The surface this nanobody (VHH) covers is a patch of helix and neighbouring loops on an acylphosphatase from the Parcubacteria group. All structures and binding effects described here are computed, not measured. Residues are numbered sequentially along each chain, without an antibody numbering scheme.

Target sequence: MKNIVRIRIRITGRVQGVGFRYFVRDAARKYYIKGLVKNNSDGSLEIDAESTRTNILSFIEEIKRGPAFSKVDQCETAVQEKTKGYSAFRVE

Starting binder: QVQLQESGGGLVQAGGSLRLSCAASERLSSLDAVGWFRQAPGREREFLAQIRISNGRAYYAESVKDRTTISRDNAKNTVYLEMNNLNADDTGIYFCAAKGYDPSNSRVSTEYWGQGTQVTVSS

Co-folded model of the target and the binder:
Amino acid sequence: MKNIVRIRIRITGRVQGVGFRYFVRDAARKYYIKGLVKNNSDGSLEIDAESTRTNILSFIEEIKRGPAFSKVDQCETAVQEKTKGYSAFRVE
Amino acid sequence: QVQLQESGGGLVQAGGSLRLSCAASERLSSLDAVGWFRQAPGREREFLAQIRISNGRAYYAESVKDRTTISRDNAKNTVYLEMNNLNADDTGIYFCAAKGYDPSNSRVSTEYWGQGTQVTVSS
């Protein structure tokens, strides 16, 4: 059985207003990630992601690059104790 | 290296549409992405839309996505922005921008900017 892990990811920089949430959705589709992405009020981007560790690592590499006109300053991750069992990836 | 020329700005009545063109001095296929931004007086430049040249995939700012279309014409080396249902908040200078590669280092991404075109929305 493959282990599904849940990781929360926070991205800072020029990351709102540049189409980043839709970029993340596409990356999630590519790497079989379930979860969600939203804009935080402090200007950062929040992602809650569930998949195998391998898929999540590939996903994180892609979102660190971002869409063409973004600038990623930091990408913070935190492994969560429990999964939520997401069935799809949502943009909020 | 790459030069971008915006056209199609001017005076538009509220409720009308704008149709902007961004002509590139080189083949579009040599670029990664082209985007549109705008700057209203006294405000920061804001992202409107971008299109990836290789596959035509578009991304839009949330505030304009329901009334805006970005598209490309590779044969004319031109990217277009269409925006409908304009209002006074759409007044500003509209800029085309492109992401390409440094000819001396293909891993380095370079930004190119046009001079901008004024759009003024009258009520």

At the start, target F69 sits among binder F37, Q50, A97 and K99, while binder F47 lies against target G17 and V18. On the helix, binder Y59 rests against target Y22 and F23 and hydrogen-bonds to D26. Salt bridges join binder R57, E62 and E111 to target D26, R21 and R14, respectively. This design is the first running best, and each mutant is built on, and compared with, the running best of the moment.

## Mutant 1: S106T

S106T, in CDR3, is predicted to be neutral. Neither serine nor threonine makes lasting contact with the target, so the added methyl group has little to act on. The starting design stays.

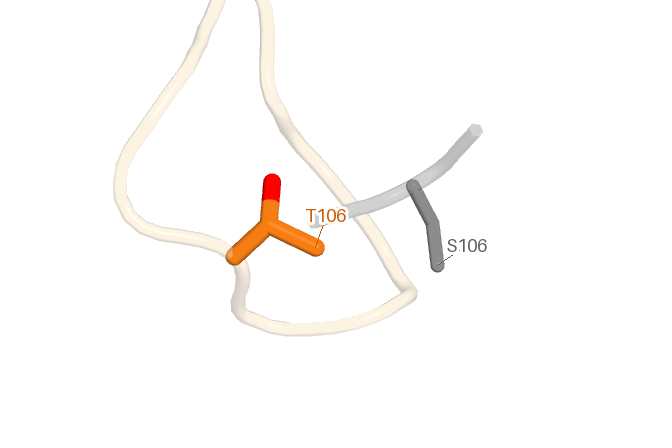
S106T with the old binder laid onto the new pose, in the close-up colours of gray for old side chains, orange for new and blue for target residues, none of which is near enough to draw here. These views use one predicted model apiece and draw its polar contacts as dashes; the description keeps to bonds found in a majority of the models.

## Mutant 2: R57K

With R57K, in CDR2, predicted affinity is about unchanged. Arginine forms a salt bridge with target D26 but also sits near the positive target R25, whereas lysine only grazes D26. Elsewhere, binder K65 and K99 come near like charges, target R25 and R14. The bridge appears dispensable here, and the edit is not kept.

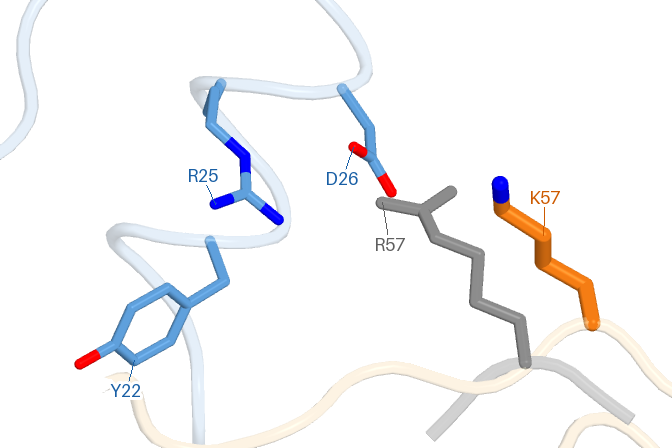
R57K beside target Y22, R25 and D26.

## Mutant 3: Q50E

The CDR2 mutant Q50E is expected to be a stronger binder. Glutamine simply rests against target F69. Glutamate lies along target P67, A68 and F69 and hydrogen-bonds to the backbone of A68 and F69. A carboxylate is a good acceptor for backbone NH groups, which probably lets it anchor this loop. This mutant becomes the running best.

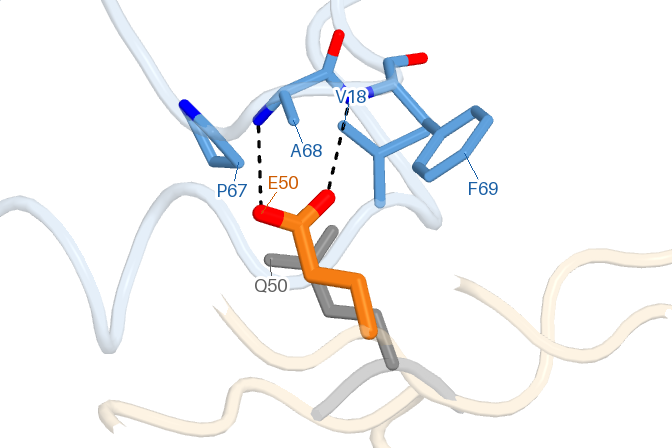
Q50E with target V18, P67, A68 and F69.

## Mutant 4: E50L

E50L ranks far worse, and the calculation cannot place the binder reliably. Leucine offers nothing to the target backbone that glutamate bonds to. Despite the nonpolar side chains nearby, this position seems to need a polar tip.

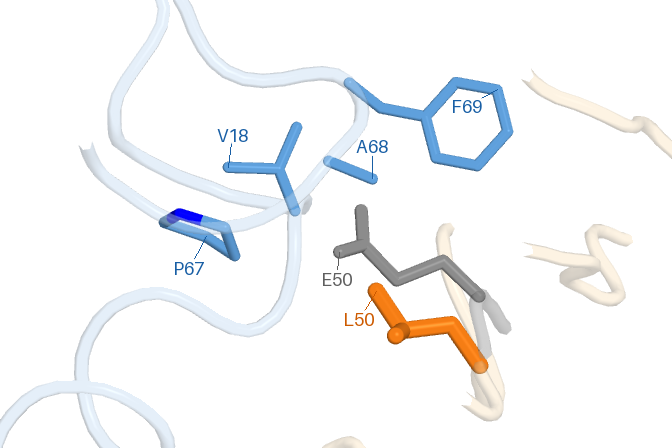
E50L with target V18, P67, A68 and F69.

## Mutant 5: Y59W

Predicted affinity decreases with Y59W, in CDR2. Tryptophan still lies against target Y22 and F23 but loses tyrosine's contact and hydrogen bond with D26. Binder E50 also loses its bond to the target F69 backbone. An aromatic ring alone appears insufficient, and tyrosine's size and hydroxyl may both matter.

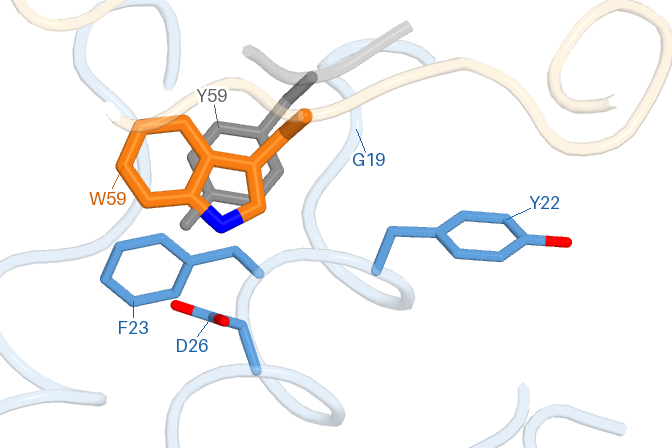
Y59W with target G19, Y22, F23 and D26.

## Mutant 6: E50Q/R52N/R57K

The calculation disfavors E50Q/R52N/R57K, all in CDR2. Q50 keeps the hydrogen bond to the target A68 backbone but not to F69, and leaves P67. N52 gives up arginine's bond to the target G66 backbone. K57 brushes target D26, where R57 has no persistent contact in the running best. Weaker anchoring of the loop is a plausible cause, though the edits cannot be separated.

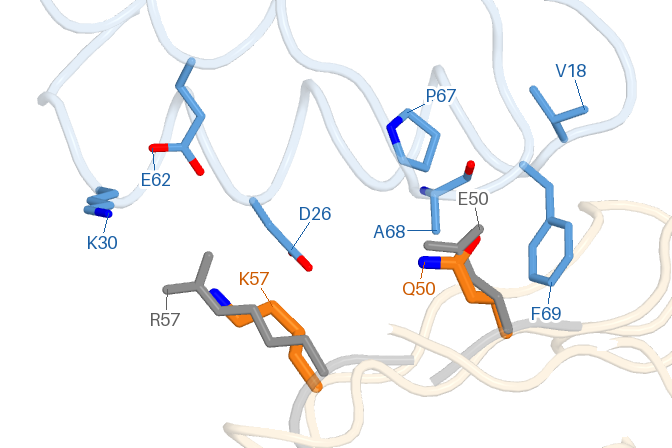
The E50Q and R57K edits with target V18, D26, K30, E62, P67, A68 and F69.

## Mutant 7: A33Y

A33Y, in CDR1, is predicted to be strongly deleterious. Alanine just reaches target A68 and F69, and with tyrosine no dependable complex emerges. The ring probably takes up space that the target loop needs.

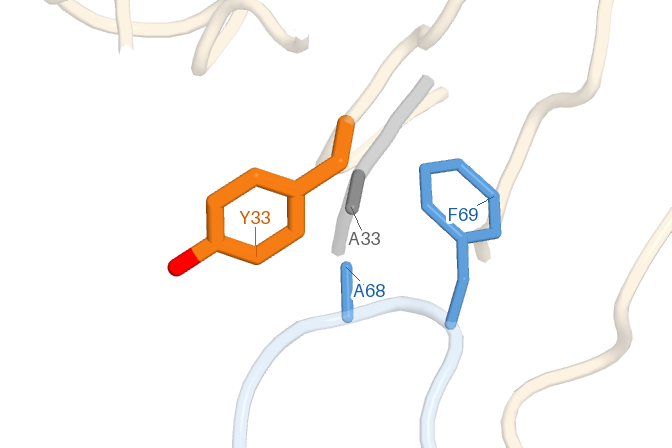
A33Y next to target A68 and F69.

## Mutant 8: Y59Q/K99R/E111Q

Y59Q/K99R/E111Q is expected to be a much weaker binder, and its placement is uncertain. It removes the tyrosine from the target helix and alters two CDR3 residues: K99, which lies against target A68 and F69, and E111, at the edge of F69. No single edit can be blamed.

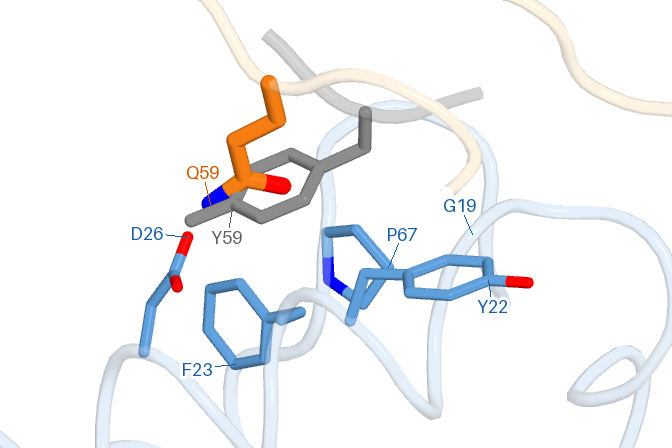
The Y59Q edit with target G19, Y22, F23, D26 and P67.

## Mutant 9: G35N/R57V/Y59K

For G35N/R57V/Y59K, predicted affinity falls sharply. The modelled complex is too uncertain to read. G35N adds a side chain in CDR1 beside target F69, Y59K replaces the ring on the helix, and R57V changes a residue with no firm contact in the running best. Crowding and lost packing could both contribute.

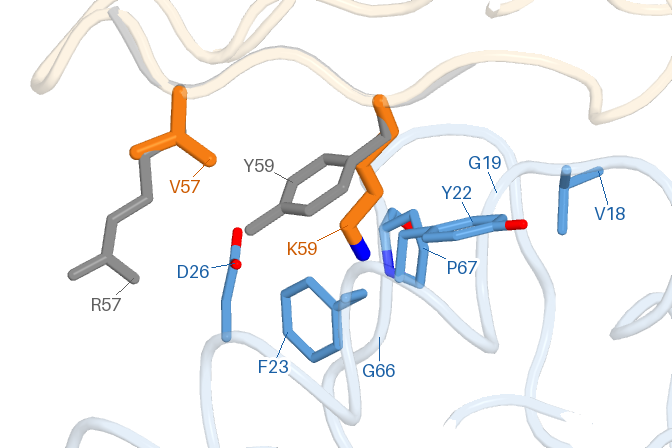
Y59K and R57V, laid onto the earlier design's pose, with target V18, G19, Y22, F23, D26, G66 and P67.

## Mutant 10: G35L

G35L alone is strongly disfavored by the calculation, which finds no trustworthy binding arrangement. Glycine makes only slight contact with target F69, but its lack of a side chain may be what leaves room for that ring.

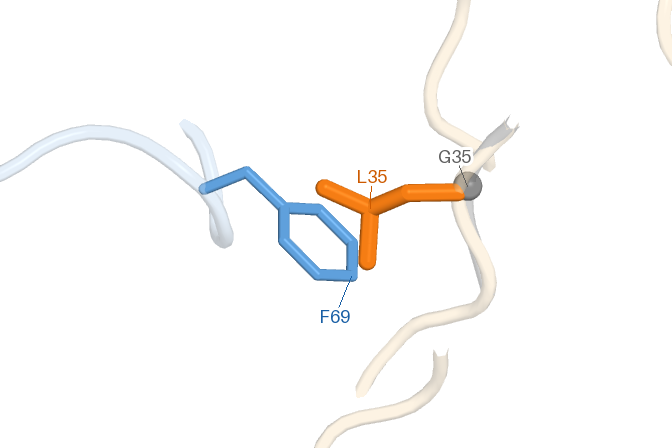
G35L, laid onto the earlier design's pose, beside target F69.

## Mutant 11: A33W

A33W ranks far below the running best. As with tyrosine, a large ring replaces the methyl group beside target A68 and F69, and the binder cannot be positioned with confidence. Both results suggest a tight space.

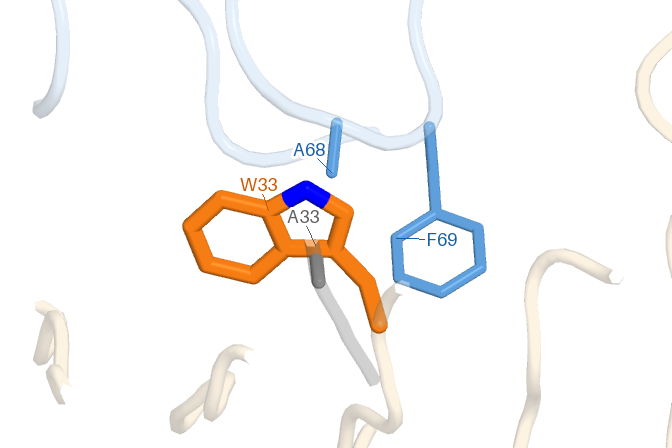
A33W next to target A68 and F69.

## Mutant 12: D32E

D32E, in CDR1, is predicted to be beneficial. Aspartate and glutamate both skim target A68, so the contacts do not explain the gain. The edit keeps the charge and lengthens its reach, and it joins Q50E in the running best.

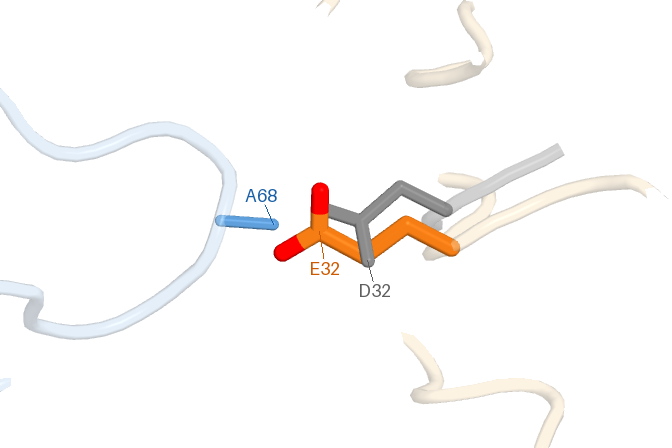
D32E beside target A68.

## Mutant 13: R57Q/Y59V/A97G

R57Q/Y59V/A97G is expected to be a weaker binder. In the running best, R57 again bridges to target D26, near R25 and R29, while Q57 makes no lasting contact. V59 still meets target Y22 and F23 but not D26, and G97 in CDR3 hardly reaches target F69. Binder F47 and E50 lose their hold on F69, as F47 moves to target G19 and Y22 and binder A61 meets Y22. The binder seems to slide toward the helix at the loop's expense.

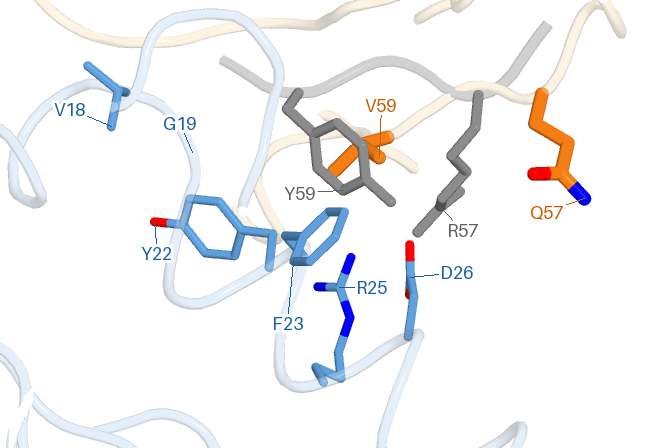
The Y59V and R57Q edits with target V18, G19, Y22, F23, R25 and D26.

## Mutant 14: R57L

Predicted affinity decreases greatly with R57L. Leucine stays clear of the target, so the salt bridge to target D26 goes, as does binder Y59's hydrogen bond to it. Binder F47 trades target F69 for G17, and binder E111 pairs with target R14. Since lysine loses the bridge at no predicted cost, the wider rearrangement may matter more.

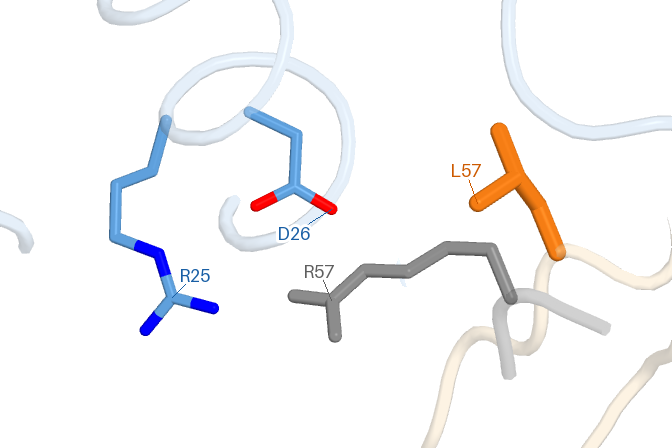
R57L with target R25 and D26.

## Mutant 15: G35N/E50I/E111L

G35N/E50I/E111L ranks far worse and yields no credible complex. All three positions border target F69. Filling position 35 and making position 50 nonpolar echo earlier single edits, but the share of each change is unknown.

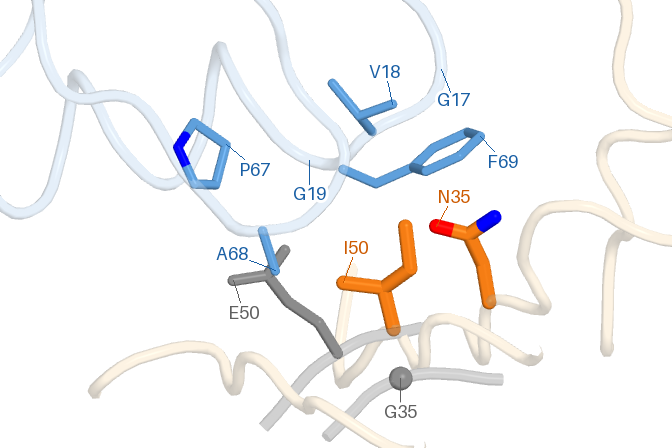
The E50I and G35N edits with target G17, V18, G19, P67, A68 and F69.

## Mutant 16: E32L/Y59N/A98V

The calculation strongly disfavors E32L/Y59N/A98V. L32 leaves target A68, and N59 bonds to the target G19 backbone instead of engaging Y22, F23 and D26. In CDR3, V98 grazes target F69 as alanine does. Binder F47 shifts from F69 to G19, binder E50 loses its F69 backbone bond, and binder K99 and E111 approach target R14. The interface appears to be knocked out of register, though no edit is isolated.

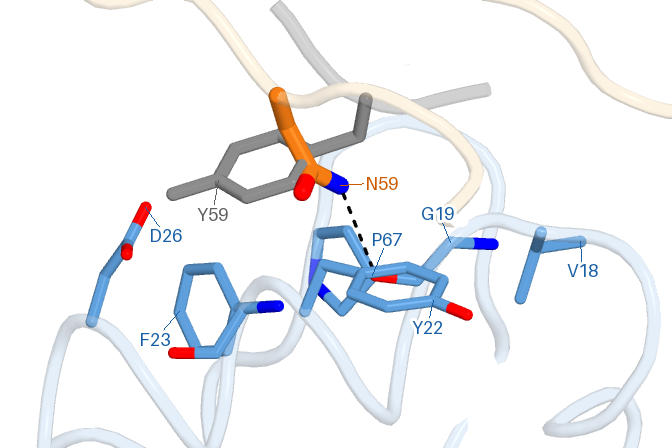
The Y59N edit with target V18, G19, Y22, F23, D26 and P67.

## Mutant 17: N55D/Y101L/S106T

Predicted affinity increases with N55D/Y101L/S106T. None of these positions, one in CDR2 and two in CDR3, holds a contact with the target before or after. However, binder R107 now lies against target R65 and hydrogen-bonds to its backbone, perhaps because CDR3 settles differently. S106T alone is neutral in the starting design, and the gain cannot be assigned to one edit. All three are carried into the running best.

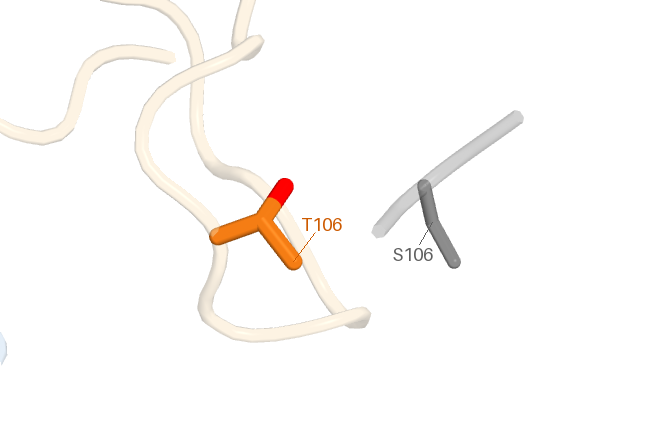
The S106T edit, with the old binder laid onto the new pose and no target residue near enough to draw.

## Mutant 18: R57I

R57I ranks level with the running best. Isoleucine only brushes target D26, giving up the salt bridge but also the like charge near target R25. Binder R107 loses its contact with target R65 as well, so neither that contact nor the bridge looks essential. The edit is not kept.

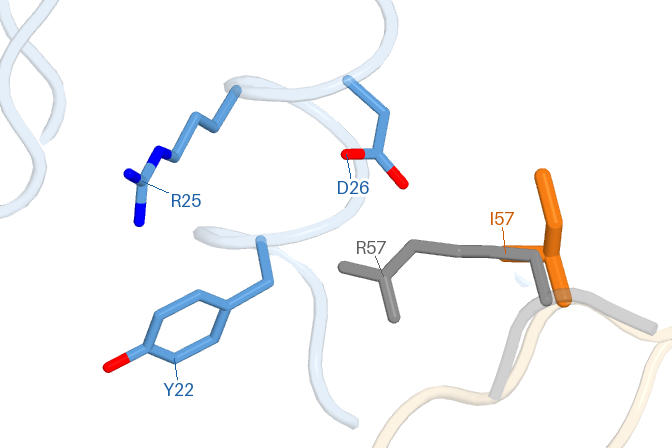
R57I with target Y22, R25 and D26.

## Mutant 19: R57L

On this running best, R57L is predicted to be deleterious, though less so than before. Like isoleucine, leucine grazes target D26, and binder R107 leaves target R65. In addition, binder Y59 no longer rests against D26. Both leucine mutants disturb that pairing, which may be what separates them from lysine and isoleucine.

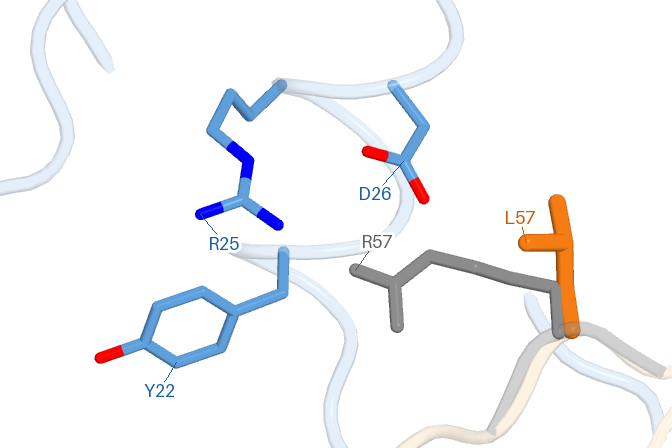
R57L beside target Y22, R25 and D26.

## The overall best design

The overall best is mutant 17, which carries D32E/Q50E/N55D/Y101L/S106T and is expected to be a much stronger binder than the start.

Final binder: QVQLQESGGGLVQAGGSLRLSCAASERLSSLEAVGWFRQAPGREREFLAEIRISDGRAYYAESVKDRTTISRDNAKNTVYLEMNNLNADDTGIYFCAAKGLDPSNTRVSTEYWGQGTQVTVSS

Its interface is predicted with confidence. Target R65 now forms a salt bridge with binder E32 and hydrogen bonds with binder N105 and R107, despite sharing R107's charge. The E32 bridge is absent when D32E first appears, so it is an uncertain explanation for that gain.

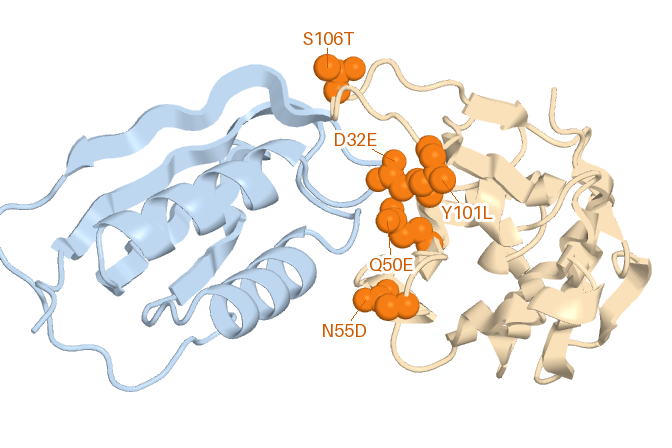
The whole final complex, with the target pale blue, the binder pale orange and the side chains that differ from the start as orange spheres.

## What this target wants from a binder

The predictions favor a snug pocket for target F69, lined by binder F37, F47, A97 and K99, with small residues at 33 and 35. They favor glutamate at binder position 50, where it can bond to the backbone of target A68 and F69, and glutamate over aspartate at 32, within reach of target R65.

On the helix, they favor tyrosine at binder position 59, covering target Y22 and F23 while bonding to D26. Binder E62 pairs with target R21 in both the starting and final models, but is never varied. Binder position 57 accepts arginine, lysine or isoleucine, and D55, L101 and T106 are supported only as a set.

The calculation argues against bulk at binder positions 33 and 35, nonpolar side chains at 50, leucine at 57 and replacing the tyrosine at 59.